User: Which surface of Dictyostelium discoideum vacuolar protein-sorting-associated protein 25 (vps25) does this antibody Fv cover?

Target: MSNQVFQFPPYYHKEPFFTIQPILNTRKKQFQMWQDLILQYCRYYKIYELDINESIKSNSVLFNNEKINRKLSREALKSIIDDIIENGFAEWVDKEKEKEKEKDKDNNNNNRVLIMWRKPDEWASLIYKWVADCGLLNTVLTVWEIQNGDDSKKQEFHQLNTTILMKSLKVLEKQSKCQTFSQDENVGVKFFSI

Starting design: VH: QVQLQESGPGLVKPSETLSLTCTVSGGSISYYYWTWIRQPPGKGLEWIGYIYHSGETDYNPSLKSRATISVDTSKNQFSLKLSSVTAADTAVYYCARDTWSFDSSGWDDAFDIWGQGTLVTVSS VL: AIQMTQSPSSLSASVGDRVTITCRASQGIRNYLGWYQQKPGKAPKLLIYAASSLQSGVPSRFAGRGSGTDFTLTISSLQPEDFATYYCLQDYNYPWTFGQGTKVEIK

Predicted structure:
Amino acid sequence: MSNQVFQFPPYYHKEPFFTIQPILNTRKKQFQMWQDLILQYCRYYKIYELDINESIKSNSVLFNNEKINRKLSREALKSIIDDIIENGFAEWVDKEKEKEKEKDKDNNNNNRVLIMWRKPDEWASLIYKWVADCGLLNTVLTVWEIQNGDDSKKQEFHQLNTTILMKSLKVLEKQSKCQTFSQDENVGVKFFSI
Amino acid sequence: QVQLQESGPGLVKPSETLSLTCTVSGGSISYYYWTWIRQPPGKGLEWIGYIYHSGETDYNPSLKSRATISVDTSKNQFSLKLSSVTAADTAVYYCARDTWSFDSSGWDDAFDIWGQGTLVTVSS
Amino acid sequence: AIQMTQSPSSLSASVGDRVTITCRASQGIRNYLGWYQQKPGKAPKLLIYAASSLQSGVPSRFAGRGSGTDFTLTISSLQPEDFATYYCLQDYNYPWTFGQGTKVEIK
């Protein structure tokens, strides 16, 4: 395995990068740079979820630059995450509180965020191309085989987050390129030639 | 040391598309904003627009309907296309790096590295 | 768009003179102003950013002042290599806009 570490961009070492900028035009650039950094970092380490409270508590190097003694405040990080969500590259996991928290509707403590450094339609294209290239059209695969099977080991979607994988398969279903079905505790997928 | 160099045809016919490429060497195109600026002969400077390596762009409203800036990170290049050109588009075209400069007053942008410029003449 | 007006449009000066160039913005831009030097046939070169901060490698005879709408660039003792055209640029709001330039010529 490579012992490489993520190479941070030059702007990560600039003190004002860690403080929300007051001028709107500058703040838009700042937020674009933070989005880019967060997505690249998460792609490098194959991170699909961030826990905001744990990231701050652990002094994660993504948000805490010890060399210059600067870190994002919780408020700043939340603002940056909200912007990433608005741009379609992330979503709150905690929003699915309806099952156990339907009576606690004033709980606004969003904390875990799904990071989609590659969007579901792009994952869908990669998966479909692989199925076609391997001669697996018109056969049934399990979701587990796509994520964890020996035949997918070299593919970027190997060990893909299950939520993102299911979103990607939904994209293909809407395009009539596959159909999912449940069998016992497994999810199967049949991919179609078009 | 980072260097920028413009390339493209020096002569373009009216109504056609001007196409220029800026090649970045000695550094990565990632992490900075990249800008096109032009200067008609004997006149001042006009900001055309920028691109970030993610594909984010913005343009001078005076040129927005005709200008397209694109980036190819695999080649470490960004490009300008300006459609429907006229003699008024004759200028020296510069590419520049927009870098963030800091002092006690905070974040400011500046063009710290420029290409040498390339003259594009629009003529029959 | 924010308009930047420089004055004078040109000036003549001798080596050793103190030269002052002004730049006025059509609205407040705080300190989001840069100064650039351009010699004939060359690309512009950054001198000053954030109204008053000297770019690395630029001689200390160059000084920028101002905030809001009124800005100046001063060359305290003009040198032979300082004969050039000078531009201000506002980076407060898009589109970025340059002043029309001030040509500094040898007397």

Advisor: It covers a largely helical patch, where nonpolar residues such as Pro10, Pro16, Phe17 and Met33 lie among charged ones such as Lys14, Lys29 and Asp36. Loops add Pro9, Gln21 and Ile23. All structures and outcomes here are computed predictions, not measurements. Binder residues are marked VH or VL, unmarked residues belong to the target, and numbering runs sequentially along each chain.

User: Does VH His53Tyr + VH Trp100Tyr + VH Ser101Tyr + VH Phe102Thr + VL Ala50Gly make the binder less effective?

Advisor: No, it is predicted to bind slightly better and becomes the best design so far. In CDR-H2, VH Tyr53 keeps the histidine's hydrogen bond to Asp36 and also rests against it, though VH Tyr52 loses its bond there. In CDR-H3, VH Tyr100 gives up Pro10 but hydrogen-bonds to the Tyr11 backbone, while the smaller VH Thr102 keeps Pro16 and loses Lys14. The other two positions make no stable contact. No single swap can take the credit.

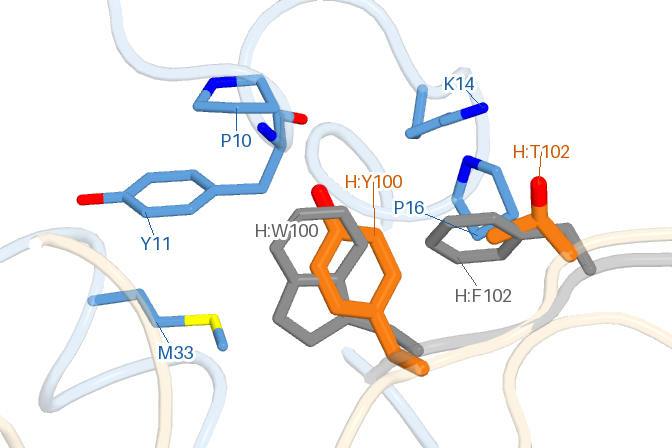
VH Trp100Tyr + VH Phe102Thr, with old side chains gray, new ones orange, and target Pro10, Tyr11, Lys14, Pro16 and Met33 blue. Throughout, dashed lines are the polar contacts of just the one model drawn; the discussion ignores those that don't recur across predictions.

User: Could VH Trp107Val + VL Tyr92Arg + VL Asn93Tyr weaken the interaction?

Advisor: Yes, it is predicted to weaken it greatly, so the swaps are dropped. VH Trp107 in CDR-H3 normally spreads across Pro16, Phe17, Gln21, Thr26, Gln30 and Met33. In CDR-L3, VL Tyr92 lies against Ile23 and VL Asn93 hydrogen-bonds to Asn25. The mutant cannot be placed reliably on the target, so its contacts are unknown. Valine probably cannot fill the tryptophan's space, but the VL swaps may also hurt.

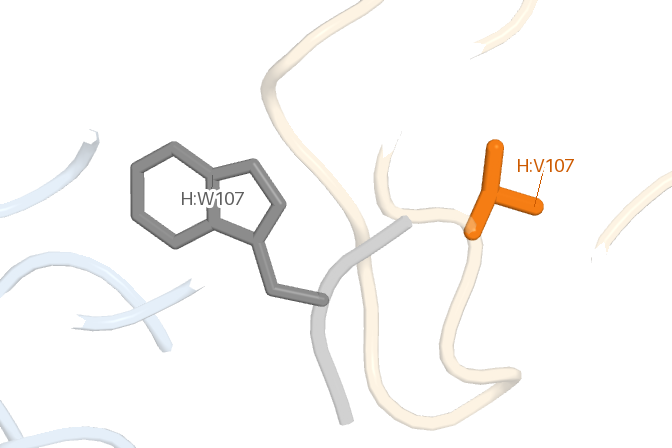
VH Trp107Val, with the previous binder overlaid on the new pose.

User: Rank VH Tyr31Trp + VH Thr99Glu + VH Thr102Glu + VL Gly50Ala against the best design so far: which binds more strongly?

Advisor: The mutant is predicted to be far stronger and is carried forward. In CDR-H1, VH Trp31 keeps the tyrosine's contacts with Pro9, Pro10 and Tyr11 and extends to Phe6, Asp36, Leu37 and Gln40, plausibly burying more nonpolar surface. VH Glu102 adds contact with Lys14 and a hydrogen bond to the Glu15 backbone, and VH Tyr52 regains its bond to Asp36. VH Glu99 only grazes Lys14, and the restored VL Ala50 makes no lasting contact. The larger ring is an attractive explanation, but it is not tested alone.

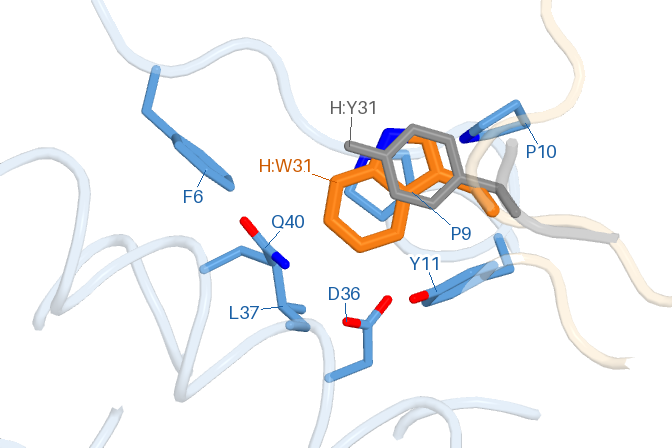
VH Tyr31Trp with target Phe6, Pro9, Pro10, Tyr11, Asp36, Leu37 and Gln40.

User: How does VH Glu56Ser + VH Asp58Tyr change affinity?

Advisor: It lowers predicted affinity sharply, and neither swap is kept. In CDR-H2, VH Glu56 leans on Gln32, which the shorter serine hardly reaches. Neither residue at VH 58 holds a steady contact here. VH Tyr32 loses Pro10 and VH Tyr52 its bond to Asp36, although hydrogen bonds appear elsewhere. These shifts do not fully explain so large a drop.

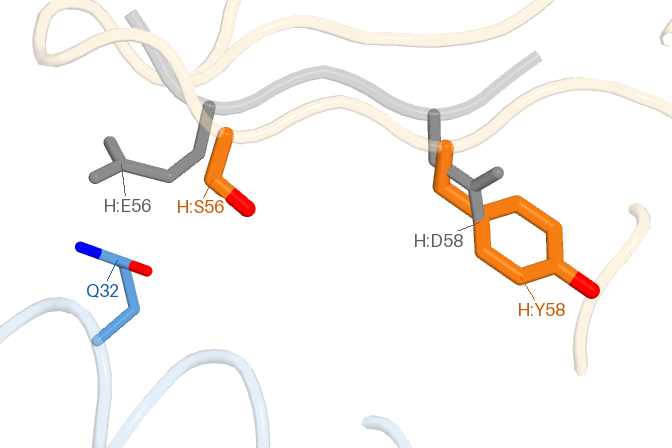
VH Glu56Ser + VH Asp58Tyr with target Gln32.

User: Does VH Asp103Asn + VH Ser104Pro + VH Ser105Tyr render the binder less effective?

Advisor: No, it is modelled as about equally effective, so the best design so far stands. This stretch of CDR-H3 has no firm hold on the target beforehand, and afterwards only VH Tyr105 brushes Gln21 and Pro22. Lying at the margin may be why it tolerates such different side chains.

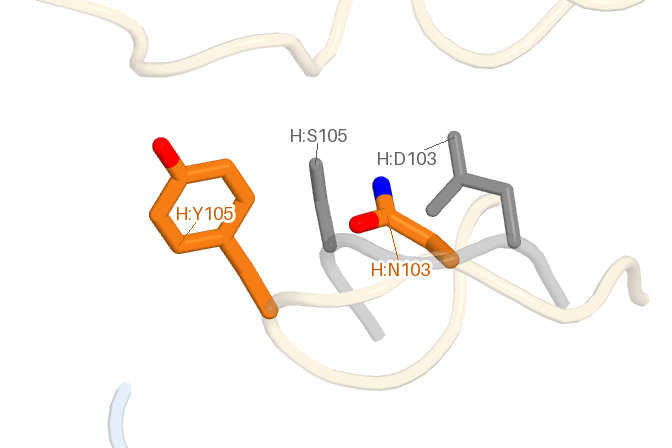
Close-up of VH Ser105Tyr + VH Asp103Asn.

User: Could VH Asp98Glu + VH Tyr100Phe weaken the interaction?

Advisor: Unlikely; predicted binding stays similar, and the pair is not adopted. The longer acid at VH 98 in CDR-H3 preserves the salt bridge to Lys29. VH Phe100 still meets Tyr11 and Lys14, keeps the backbone hydrogen bond to Lys14, and adds Pro16 and Phe17. The tyrosine hydroxyl seems dispensable, and the extra contacts bring no evident gain.

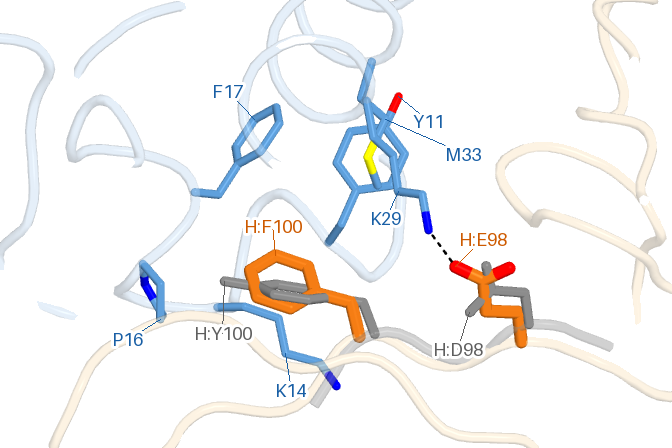
VH Tyr100Phe + VH Asp98Glu with target Tyr11, Lys14, Pro16, Phe17, Lys29 and Met33.

User: Rank VH Ser105His + VL Asn93Tyr against the best design so far: which binds more strongly?

Advisor: Neither; the predictions look equivalent, so the design is unchanged. VH His105 just reaches Gln21. VL Tyr93 trades the asparagine's hydrogen bond to Asn25 for glancing contact with Ile23 and Asn25, while VH Glu56 gains a bond to Gln32. The lost bond is apparently either minor or compensated.

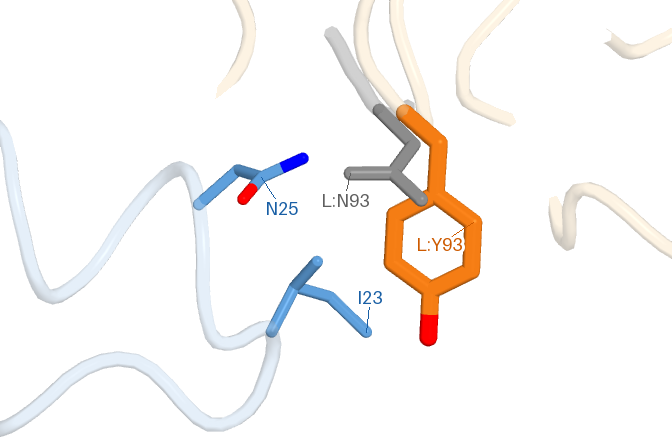
VL Asn93Tyr with target Ile23 and Asn25.

User: How does VH Glu102Lys + VH Asp103Asn + VH Ser105Tyr change affinity?

Advisor: It is predicted to raise it, making this the best design so far. VH Lys102 stays against Pro16, loses Lys14, and replaces the bond to the Glu15 backbone with a salt bridge to its side chain, despite the like charge of nearby Arg70. VH Asn103 makes no stable contact, and VH Tyr105 skims Pro22. Elsewhere, VH Tyr33 bonds to the Lys29 backbone, VH Tyr50 meets Lys29 and VH Tyr53 bonds to Gln40, while VL Arg30 leaves Ile23. The swaps at VH 103 and 105 look neutral alongside VH Ser104Pro, which points to the charge reversal without isolating it.

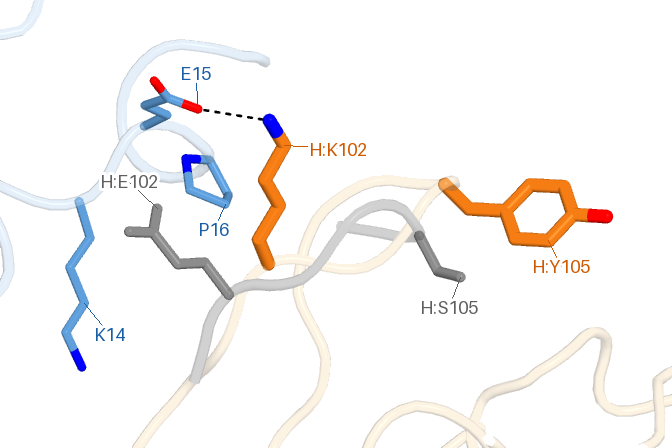
VH Glu102Lys + VH Ser105Tyr with target Lys14, Glu15 and Pro16.

User: Does VH Asp98Glu alone make the binder less effective?

Advisor: No, computed binding is about the same, and the swap is set aside. Either acid pairs with Lys29, suggesting that the extra length matters little. A salt bridge between VH Asp58 and Lys28 disappears without evident cost.

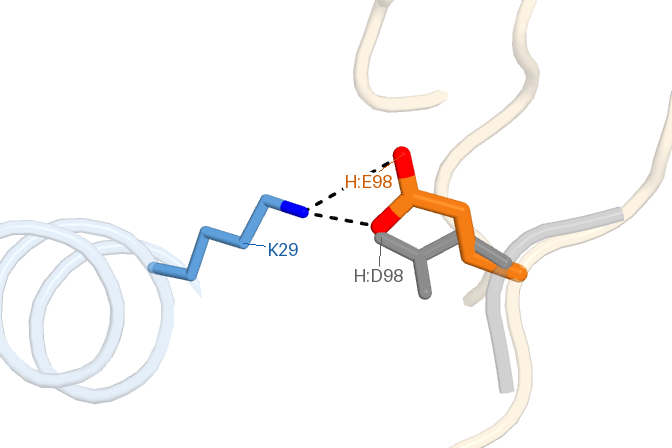
VH Asp98Glu with target Lys29.

User: Could VH Asp58Glu + VH Tyr100Ile weaken the interaction?

Advisor: Unlikely; it is expected to stay similar, so nothing is carried forward. VH Glu58 keeps the charge and the salt bridge to Lys28. VH Ile100 retains Lys14 and Met33 but loses Tyr11 and the backbone hydrogen bond to Lys14, and VH Trp31 slips off Phe6. An aliphatic side chain seems sufficient at VH 100.

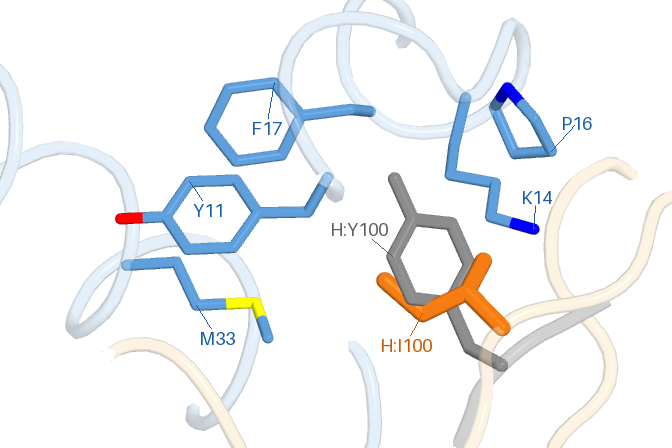
VH Tyr100Ile with target Tyr11, Lys14, Pro16, Phe17 and Met33.

User: Rank VH Tyr50Glu + VH Tyr52Leu against the best design so far: which binds more strongly?

Advisor: The best design so far is predicted to bind more strongly and stays. In CDR-H2, VH Tyr52 hydrogen-bonds to Tyr11 and Asp36 and lies against Gln32, Met33 and Asp36. Leucine, lacking both ring and hydroxyl, keeps only Gln32. VH Tyr53 also loses its bond to Asp36, though VH Ser54 gains one. VH Glu50 replaces the tyrosine's packing against Lys29 with a salt bridge, which apparently cannot offset the losses, although either swap could contribute to the drop.

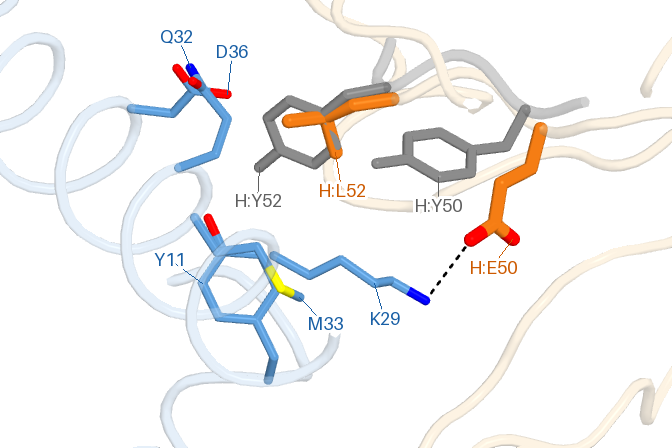
VH Tyr52Leu + VH Tyr50Glu with target Tyr11, Lys29, Gln32, Met33 and Asp36.

User: How does VH Tyr100Ile alone change affinity?

Advisor: Predicted affinity is essentially unchanged, and the tyrosine stays. Isoleucine again holds Lys14 and Met33 while giving up Tyr11 and the backbone hydrogen bond. With the swap isolated, this is firmer evidence that the position needs no aromatic ring.

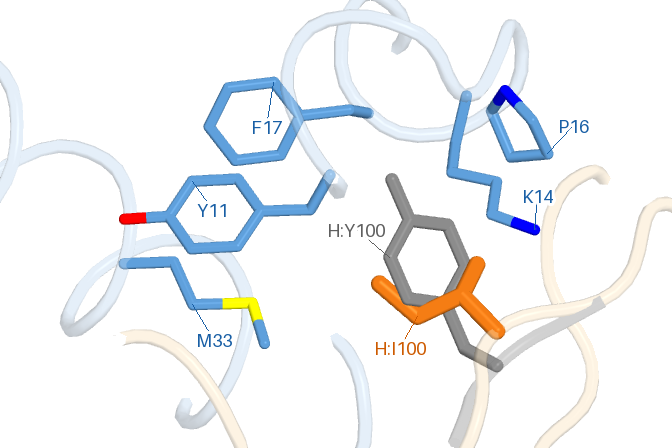
VH Tyr100Ile beside target Tyr11, Lys14, Pro16, Phe17 and Met33.

User: Does VH Ser54Lys + VH Asp98Glu + VH Tyr100Ile render the binder less effective?

Advisor: No, it is predicted to be slightly more effective, and all three swaps are kept. VH Ser54 in CDR-H2 only grazes Gln32 and Asp36, whereas lysine settles against Asp36. The opposite charges may help, though no salt bridge appears. VH Glu98 still pairs with Lys29, and VH Ile100 meets Lys14 and Met33. Each of those two is neutral alone, so the lysine is the likeliest source of the small gain, but a combined effect remains possible.

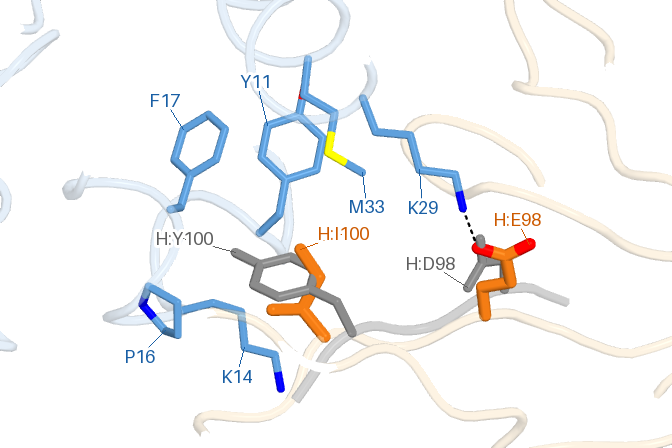
VH Tyr100Ile + VH Asp98Glu with target Tyr11, Lys14, Pro16, Phe17, Lys29 and Met33.

User: Could VH Trp107Asn + VL Tyr92Phe weaken the interaction?

Advisor: Yes, predicted binding is weaker, and the swaps are dropped. VH Asn107 hydrogen-bonds to Gln21 and touches Thr26 but abandons Pro16, Phe17, Gln30 and Met33. VH Lys102 also loses Glu15 and Pro16. VL Phe92 sits against Ile23 as the tyrosine does, so losing the tryptophan's broad nonpolar face is the more plausible cause, though it is not isolated.

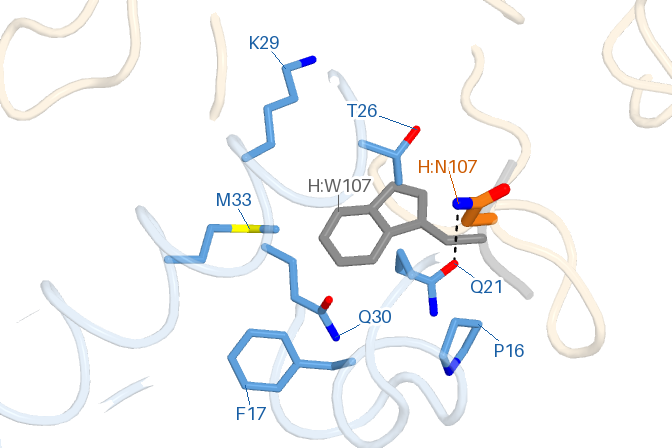
VH Trp107Asn with target Pro16, Phe17, Gln21, Thr26, Lys29, Gln30 and Met33.

User: Which design is best overall, and what does this target want from a binder?

Advisor: The best carries VH Tyr31Trp + His53Tyr + Ser54Lys + Asp98Glu + Thr99Glu + Trp100Ile + Ser101Tyr + Phe102Lys + Asp103Asn + Ser105Tyr, with the starting VL. Its interface is modelled with confidence, and it is predicted to bind far better than the start.

Final design: VH: QVQLQESGPGLVKPSETLSLTCTVSGGSISWYYWTWIRQPPGKGLEWIGYIYYKGETDYNPSLKSRATISVDTSKNQFSLKLSSVTAADTAVYYCAREEIYKNSYGWDDAFDIWGQGTLVTVSS VL: AIQMTQSPSSLSASVGDRVTITCRASQGIRNYLGWYQQKPGKAPKLLIYAASSLQSGVPSRFAGRGSGTDFTLTISSLQPEDFATYYCLQDYNYPWTFGQGTKVEIK

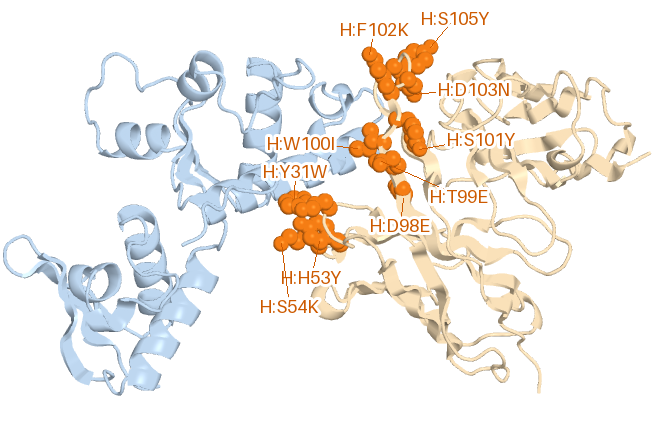
The whole final complex, with the target pale blue, the binder pale orange and side chains that differ from the start as orange spheres.

The predictions favor large aromatics on two nonpolar patches: VH Trp31 over Phe6, Pro9, Pro10, Tyr11 and Leu37, and VH Trp107 over Pro16, Phe17 and Met33. They also favor tyrosines at VH 52 and 53, which both pack against and hydrogen-bond to Asp36. Complementary charges accompany these: either acid at VH 98 for Lys29, VH Glu99 for Lys14, and VH Lys102 for Glu15, with perhaps a little help from VH Lys54 beside Asp36. VL tyrosines cover Ile23 and Asn25.

VH 100 accepts tyrosine, phenylalanine or isoleucine, and VH 103 to 105 tolerate varied side chains. The changes to avoid, each seen only in combination, are shrinking VH Trp107, replacing the VH Tyr50 and VH Tyr52 rings, and removing the acids at VH 56 and 58 together.